The starting design was an antibody Fv modelled against the cyanophage baseplate Pam3 plug gp18 domain-containing protein from Bacillota, possibly a single domain of it. Structures and binding effects described here were computed, and none should be taken as an experimental result.

Target: MRDRIIVKKELIPYGFNIALGKDKFNMRFAYNKRADLFTVSLYRDGKLLCHAEPIVYGVPLFRDIYESGVFPMPDIVPLDESGQEQAVTWENFGETVFLTIDNGK

Starting design: VH: QVQLVQSGAEVKKPGSSVKVSCKASGYTFTEYLMHWVRQAPGQGLEWMGEIFIVDGLADYNQRFKGRVTITADESTSTAYMELSSLRSEDTAVYYCARPTGKPGSADMIWGQGTLVTVSS VL: DIVMTQTPLSLSVTPGQPASISCRSSQSLVDSYGNTYLHWYLQKPGQSPQLLIYEVSNRASGVPDRFSGSGSGTDFTLKISRVEAEDVGVYYCMQNLENPRTFGQGTKLEIK

Backbone model:
């Protein structure tokens, strides 16, 4: 069972500070109702690193723009670890599909 | 060179509102969040809130209980802080401040401050 | 909210003598990885605050080595080994572990 980032969908749009690896970040979440799509923006030390990254089932966050020493070292992957879900939706996000943290590649 | 230039001093009556501007230059305005901090005469510093410019989302100190609104206009590179239902204890110098991006996000570039005086 | 309490609130020091300022927080300022979010600022007369020490003990760029910070958890100290005339002003501790960011009341340092 991986560690999880808890996102309270009823509070979106909102954000919080979080430690990922050794470093502190701020994550800010939004939801596009027309697309049924959650996004996350990432800040470090008050600087925007990524705006509105799509939260897509099984796809590690920030992969396409990753820079070592700048972005979080752990992979953050939206998953249902029971394997029953296949997508991130309004209905399942924070219920069965979670932002999981993978420290062991 | 990074600069934050604030609007001029204001004198207000109790019950009114004030909107202080903070014009940014010398950097990409959307790349850094902006803080607002105030300091009453002879008193310490009080954090009012911050805005995440690209998102337009602000986090507020709940001590102001919905009296403060922080906004930004990307087209003019200007942040705003509006404080409503003014009281005499809101007399203070109001600062905008931007993180430098150095570790710990404690190092700031400050505006020159705007004195707001609330008196009847 | 995390309450930050400074002592003393006022300090009068002979040039060349040491000075020490205490700051206590109402809760631990340490995160799960051991980082401590306690910082010190100096506001010189007529100026905006400037950072002196970040994360307990790290001197900001351009800050003389006569300034040092120490402490852990909830109890922190700023020390000036030899006070100079340019050190006058109000010293603040600040935490940014969680919002709202909060400051100590300030310690006014004067030269005798």
């Amino acid at each position: 069972m991986r560690d999880r980032i808890i996102v309270k969908k009823e509070l979106i749009p909102y954000g919080f500070n979080i430690a990922l690896g050794k470093d502190k970040f701020n994550m800010r979440f939004a939801y596009n109702k027309r697309a049924d799509l959650f996004t996350v923006s990432l800040y470090r030390d008050g600087k925007l690193l990524c705006h509105a990254e799509p939260i897509v089932y099984g796809v590690p966050l920030f992969r396409d723009i990753y820079e070592s020493g700048v972005f979080p070292m752990p992979d953050i992957v939206p998953l249902d670890e029971s394997g029953q879900e296949q997508a991130v939706t309004w209905e399942n996000f924070g219920e069965t599909v979670f932002l999981t943290i993978d420290n062991g590649k | 060179q990074v600069q934050l230039v604030q609007s001029g001093a204001e004198v207000k009556k109790p019950g009114s509102s004030v909107k202080v501007s903070c014009k940014a230059s010398g950097y990409t305005f959307t790349e850094y969040l902006m803080h607002w901090v105030r300091q009453a005469p002879g008193q310490g510093l009080e954090w009012m809130g911050e805005i995440f410019i690209v998102d337009g989302l602000a986090d507020y100190n709940q001590r102001f209980k919905g009296r403060v609104t922080i906004t930004a206009d990307e087209s003019t590179s200007t942040a705003y802080m509006e404080l409503s239902s003014l009281r005499s204890e809101d007399t203070a110098v109001y600062y905008c401040a931007r993180p430098t991006g150095k570790p710990g996000s404690a190092d700031m570039i400050w505006g020159q401050g705007t004195l707001v005086t609330v008196s009847s | 909210d995390i309450v930050m309490t400074q002592t003393p609130l006022s300090l009068s020091v002979t040039p060349g003598q040491p000075a020490s300022i205490s700051c206590r927080s109402s809760q631990s300022l340490v995160d799960s990885y051991g980082n401590t979010y306690l910082h010190w600022y100096l506001q010189k007369p007529g100026q905006s605050p400037q950072l002196l020490i970040y994360e307990v003990s790290n001197r900001a760029s351009g800050v003389p080595d006569r300034f040092s910070g120490s402490g852990s958890g909830t109890d922190f100290t700023l020390k000036i080994s030899r006070v100079e005339a340019e050190d006058v002003g109000v010293y603040y501790c600040m935490q940014n572990l969680e919002n709202p960011r909060t400051f100590g009341q300030g310690t006014k340092l004067e030269i005798k």

Binder residues carry the prefix H: or L: and are numbered sequentially along each chain; unprefixed residues belong to the target. CDR-H1 paired its backbone with Gly46 and Leu48, while CDR-H3 met the loop at Asp45 and Gly46. CDR-H2 covered the strands bearing Asn26, Arg28 and Tyr43, and the light chain lay along Ala19 to Lys24.

## Trial 1

H:Glu31Asp shortened a residue whose backbone hydrogen-bonded to Leu48, and H:Gly101Arg enlarged one that grazed Asp45. Predicted binding was much weaker. No reliable complex emerged, so the loss could not be traced to either substitution.

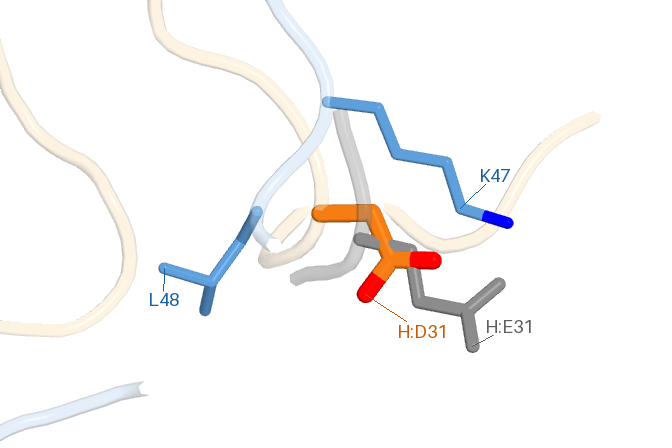
H:Glu31Asp beside Lys47 and Leu48, with the old side chain gray, the new one orange and target residues blue. The close-ups each come from a single predicted structure, whose polar contacts are dashed; only those that persist from model to model count as bonds in the text.

## Trial 2

H:Tyr32Lys replaced a ring that rested against Lys47. The variant ranked far lower and could not be placed with confidence. Lysine probably sacrificed the aromatic packing while bringing a positive charge close to another.

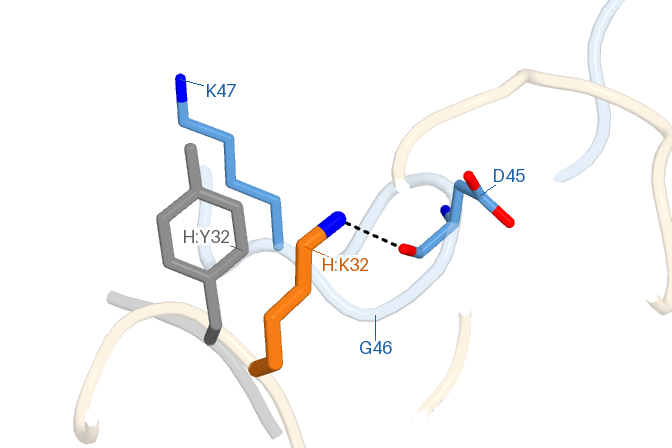
H:Tyr32Lys with Asp45, Gly46 and Lys47.

## Trial 3

H:Tyr32Asp changed the same ring, while L:Tyr33Gln replaced one that lay against Ala19, Gly21 and Lys22 and hydrogen-bonded to the Gly21 backbone. The pair came out far behind in the prediction. Its binding geometry was uncertain, but losing either broad aromatic surface could have been costly.

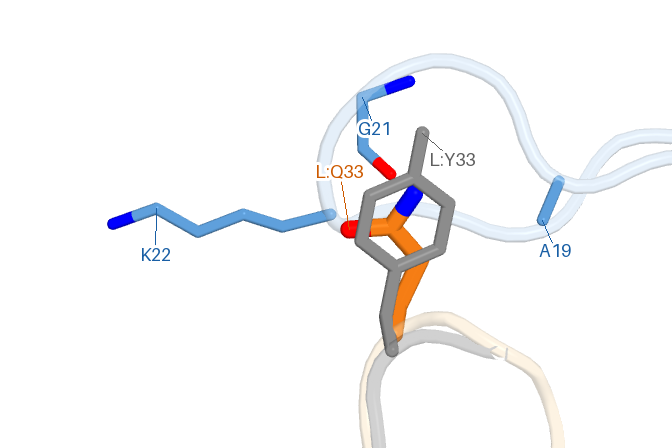
L:Tyr33Gln laid onto the earlier design's pose, near Ala19, Gly21 and Lys22.

## Trial 4

H:Asp55Phe exchanged a carboxylate, hydrogen-bonded to Tyr43 and His51, for a phenyl ring. This was computed to be highly unfavorable, with no dependable binding mode. Phenylalanine cannot form those bonds and was probably too bulky for this polar spot.

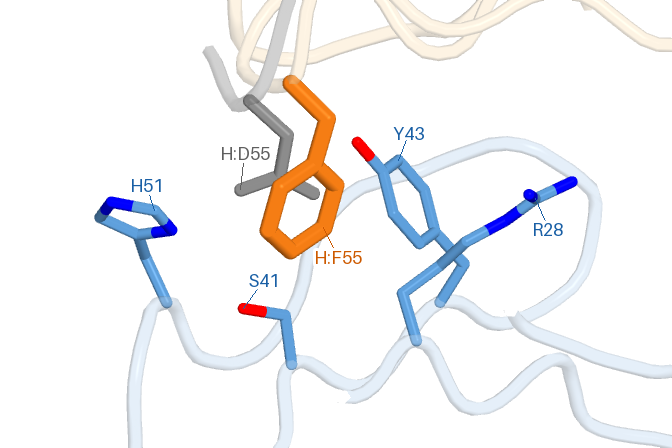
H:Asp55Phe among Arg28, Ser41, Tyr43 and His51.

## Trial 5

H:Phe52Met altered the residue covering Asn26, Arg28 and Tyr43, and L:Ser32Gly trimmed one that brushed Ala19. The variant was predicted to bind worse. Methionine retained Arg28 and Tyr43 but lost Asn26. Among other shifts, the salt bridge to Arg28 passed from H:Asp59 to H:Glu50, and L:Tyr33 left Lys22. A flat ring may cover these strands better, although glycine could also have loosened CDR-L1.

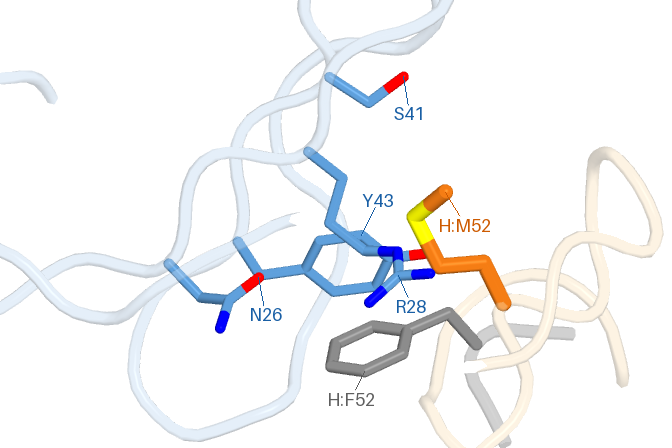
H:Phe52Met with Asn26, Arg28, Ser41 and Tyr43.

## Trial 6

H:Pro99Leu changed the proline seated on Gly46, and L:Tyr33Arg the tyrosine spanning Ala19, Gly21 and Lys22. The design ranked far lower. Without a trustworthy complex, lost CDR-H3 rigidity and a positive charge near Lys22 both remained possible causes.

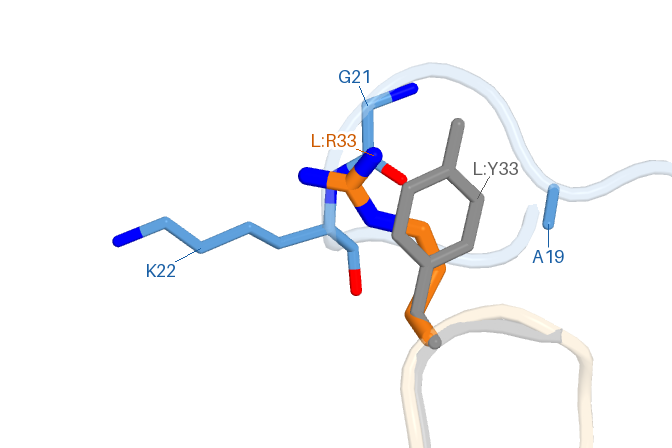
L:Tyr33Arg laid onto the earlier design's pose, beside Ala19, Gly21 and Lys22.

## Trial 7

L:Asp31Tyr put an aromatic residue where aspartate had only skimmed Ala19. Predicted binding was much stronger, and this became the running best. The tyrosine hydrogen-bonded to the backbones of Ile18 and Ala19 and packed against Ala19 and Lys24, while L:Tyr33 gave up its Ala19 packing. The likely advantage was reach: the ring covered nonpolar surface and carried a hydroxyl to exposed backbone.

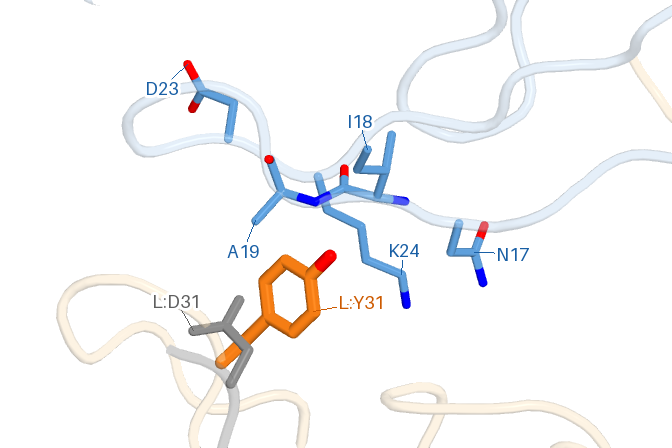
L:Asp31Tyr with Asn17, Ile18, Ala19, Asp23 and Lys24.

## Trial 8

H:Leu33Tyr enlarged a residue that met Gly46 through both packing and a backbone hydrogen bond, and H:Phe52Trp enlarged the ring over Asn26, Arg28 and Tyr43. The variant was predicted to bind far worse than the new running best. Tryptophan kept the same partners, whereas tyrosine still touched Gly46 but lost the hydrogen bond. The added bulk may have pried the backbones apart.

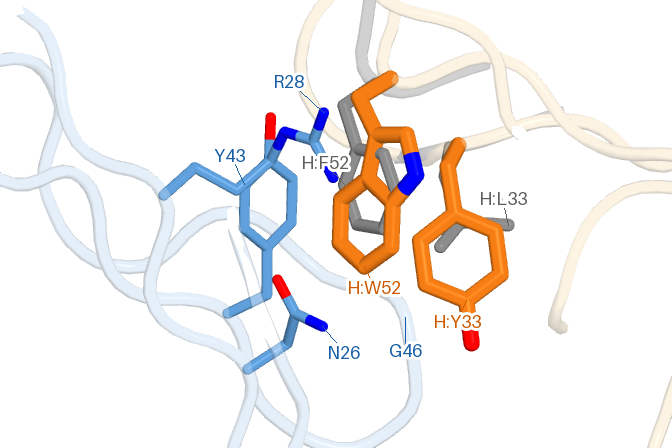
H:Phe52Trp and H:Leu33Tyr with Asn26, Arg28, Tyr43 and Gly46.

## Trial 9

H:Ile53Met and H:Gly101Thr changed residues in marginal contact with Tyr43 and Asp45, respectively. H:Asp55Gln accompanied them, replacing an aspartate that now lay against Arg28 and hydrogen-bonded to Ser41 and Tyr43. Together they were computed to be strongly unfavorable. No convincing complex formed in the model; removing the negative charge beside Arg28 was a plausible cause, consistent with trial 4 but not isolated here.

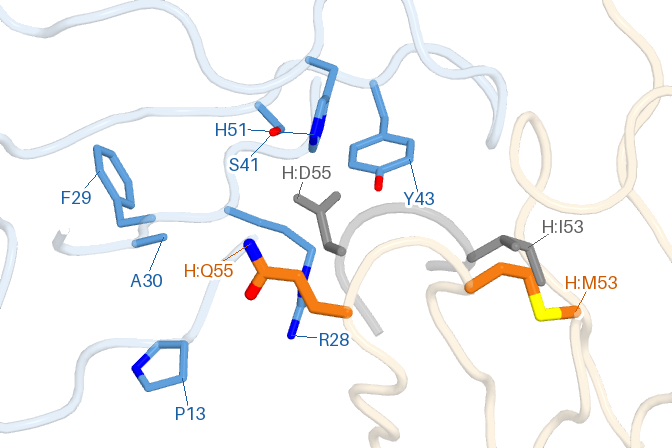
H:Asp55Gln and H:Ile53Met near Arg28, Ser41, Tyr43 and His51.

## Trial 10

H:Gly104Glu and L:Asn35Asp introduced acids where glycine had bonded through its backbone to Asp45 and asparagine had lightly touched Lys22. Predicted binding was far weaker. The backbone bond survived, but L:Asp35 sat close to Asp23. Repulsion there, and perhaps between H:Glu104 and Asp45, offered a likely explanation.

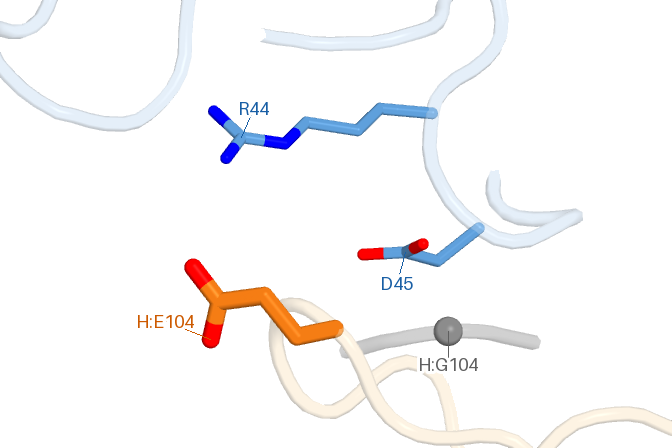
H:Gly104Glu beside Arg44 and Asp45.

## Trial 11

H:Pro99Ala removed the ring resting on Gly46, and H:Gly101Arg added a long side chain at the fringe of Asp45. The combination came out far behind in the prediction. Alanine scarcely reached Asp45 and Gly46, arginine lay against Lys47, and L:Tyr33 lost its packing with Gly21 and Lys22. Either the looser fit at Gly46 or the neighboring positive charges could have been responsible.

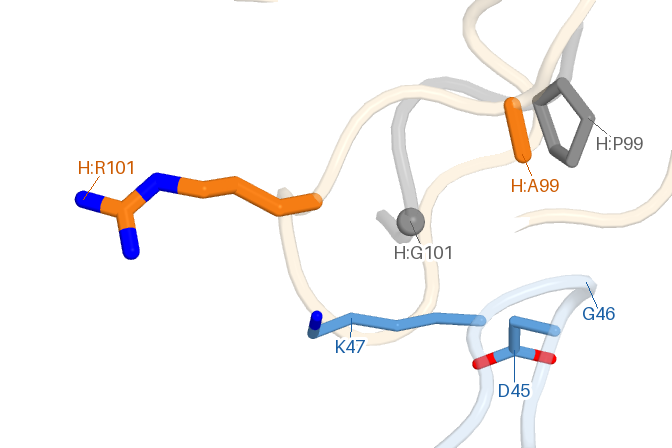
H:Pro99Ala and H:Gly101Arg with Asp45, Gly46 and Lys47.

## Trial 12

H:Phe52Ile replaced the ring over Asn26, Arg28 and Tyr43, and L:Tyr31Val the one engaging Ile18, Ala19 and Lys24. L:Ser32Thr changed a residue grazing Ala19, Gly21 and Lys22. The variant ranked far lower, and its placement was unresolved. Short, branched side chains probably could not match the reach of the rings, though individual effects were inseparable.

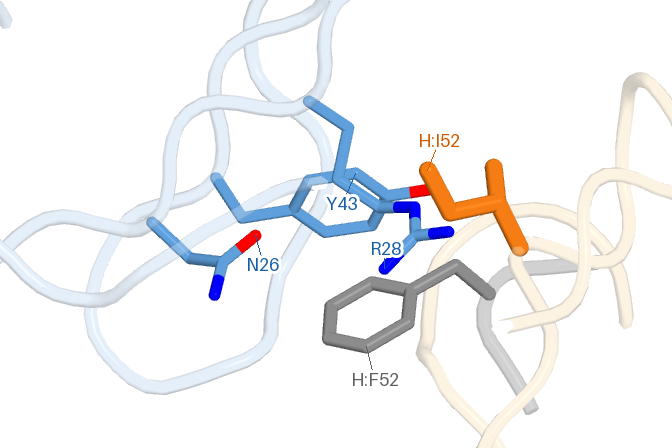
H:Phe52Ile with Asn26, Arg28 and Tyr43.

## Trial 13

L:Asn96Lys and L:Leu97Gln altered CDR-L3 residues whose backbones both hydrogen-bonded to Lys24. Predicted binding was about the same, and neither substitution was kept. Lysine preserved its bond and added a salt bridge to Asp45, but glutamine only brushed Lys24. L:Tyr31 lost its Ala19 bond and its packing with Ala19 and Lys24, while L:Tyr33 regained Ala19. Gains and losses apparently cancelled.

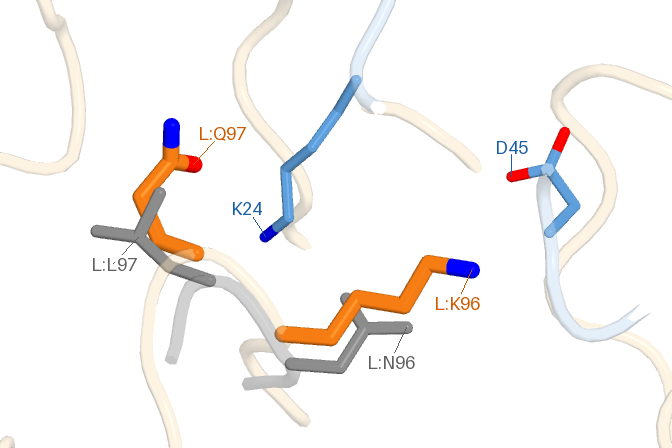
L:Asn96Lys and L:Leu97Gln with Lys24 and Asp45.

## Trial 14

H:Phe52Trp, over Asn26, Arg28 and Tyr43, was paired with H:Gly101Tyr, at the edge of Asp45. The design ranked about level with the running best and was not carried forward. Tryptophan held the same contacts, tyrosine packed against Lys47, and L:Tyr33 lost its Gly21 packing. The larger ring seemed tolerable, pointing toward H:Leu33Tyr as the liability in trial 8 without proving it.

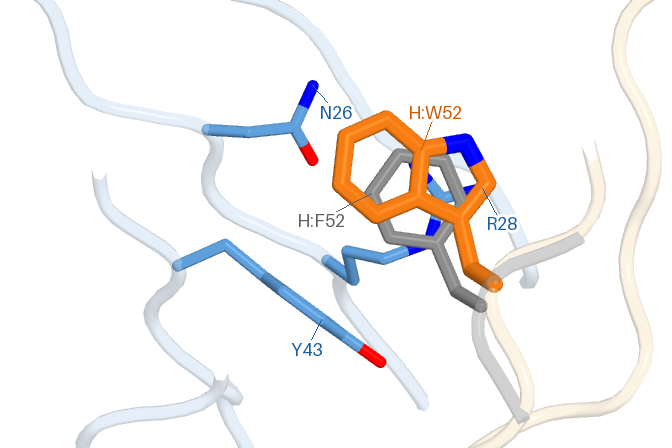
H:Phe52Trp over Asn26, Arg28 and Tyr43.

## Trial 15

H:Glu31Ser and H:Leu33Asn changed the residues paired backbone to backbone with Leu48 and Gly46; the leucine also packed against Gly46. The variant was predicted to bind better and became the running best. Both backbone bonds persisted without the leucine's packing, and H:Val54 settled against Tyr43. The H:Asp59 salt bridge to Arg28 and the L:Tyr33 packing with Gly21 disappeared. Compact polar side chains may have eased the heavy chain's approach, but neither substitution was tested alone.

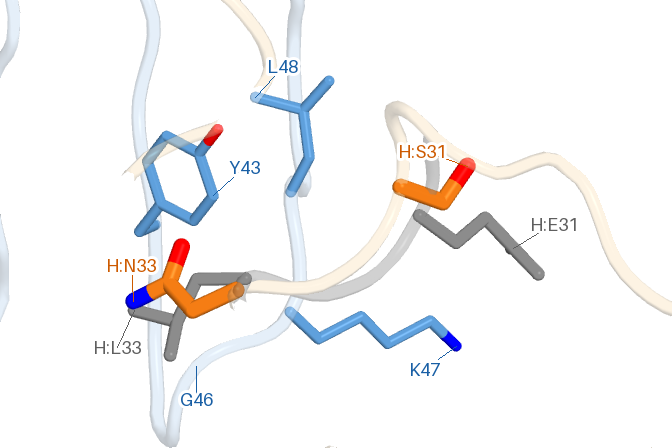
H:Glu31Ser and H:Leu33Asn with Tyr43, Gly46, Lys47 and Leu48.

## Trial 16

H:Asn33Ser and H:Gly104Lys changed residues bonded through their backbones to Gly46 and Asp45, respectively, while L:Arg101Trp changed one with no persistent target contact. This design came out ahead in the prediction, and all three substitutions were kept. Both bonds remained, and tryptophan likewise found no stable target partner. New hydrogen bonds joined the H:Val54 backbone to Tyr43 and L:Asn35 to the Lys22 backbone. Serine may have allowed closer seating, and lysine may have complemented Asp45, but the contacts singled out no cause.

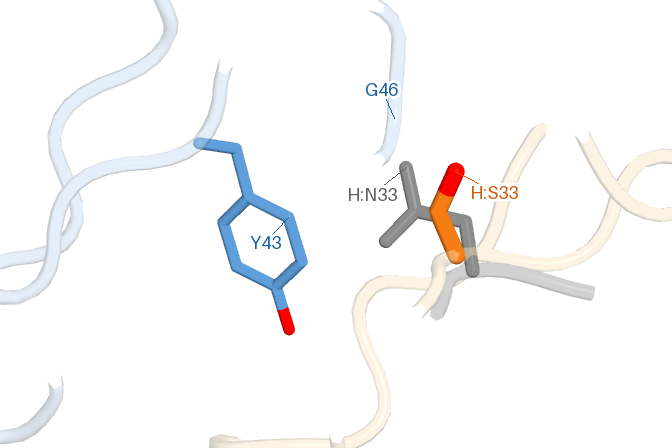
H:Asn33Ser beside Tyr43 and Gly46.

## What the predictions favored

The overall best came from trial 16 and ranked far higher than the start. It carried H:Glu31Ser, H:Leu33Ser, H:Gly104Lys, L:Asp31Tyr and L:Arg101Trp, and its interface was predicted with confidence.

Final design: VH: QVQLVQSGAEVKKPGSSVKVSCKASGYTFTSYSMHWVRQAPGQGLEWMGEIFIVDGLADYNQRFKGRVTITADESTSTAYMELSSLRSEDTAVYYCARPTGKPKSADMIWGQGTLVTVSS VL: DIVMTQTPLSLSVTPGQPASISCRSSQSLVYSYGNTYLHWYLQKPGQSPQLLIYEVSNRASGVPDRFSGSGSGTDFTLKISRVEAEDVGVYYCMQNLENPWTFGQGTKLEIK

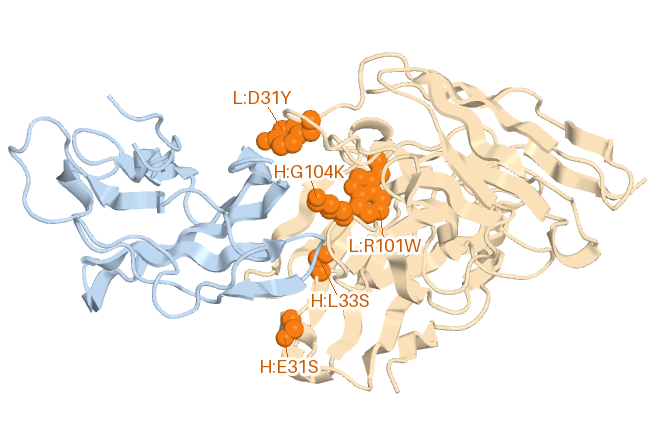
The final complex, with the target pale blue, the binder pale orange and side chains that differ from the start as orange spheres.

Much of the modelled recognition ran through backbone. The predictions favored small polar residues at H:31 and H:33, paired with Leu48 and Gly46, alongside backbone bonds from H:Lys104 to Asp45 and from L:Asn96 and L:Leu97 to Lys24.

Among side chains, they favored tyrosine at L:31 against Ala19, the only gain traced to a single substitution. They also favored aromatic rings at H:32 against Lys47 and H:52 over Asn26, Arg28 and Tyr43, aspartate at H:55, finally salt-bridged to Arg28, and probably proline at H:99 on Gly46. Supporting contacts came from H:Val54 on Tyr43 and His51, H:Leu57 on Pro13, L:Tyr37 on Lys24, and the neutral amide of L:Asn35 at Lys22 and Asp23.

The predictions argued most directly against lysine at H:32 and phenylalanine at H:55. Combined substitutions also suggested avoiding a bulky ring at H:33, arginine at H:101, acids facing Asp23 or Asp45, and loss of the rings at H:52, L:31 or L:33.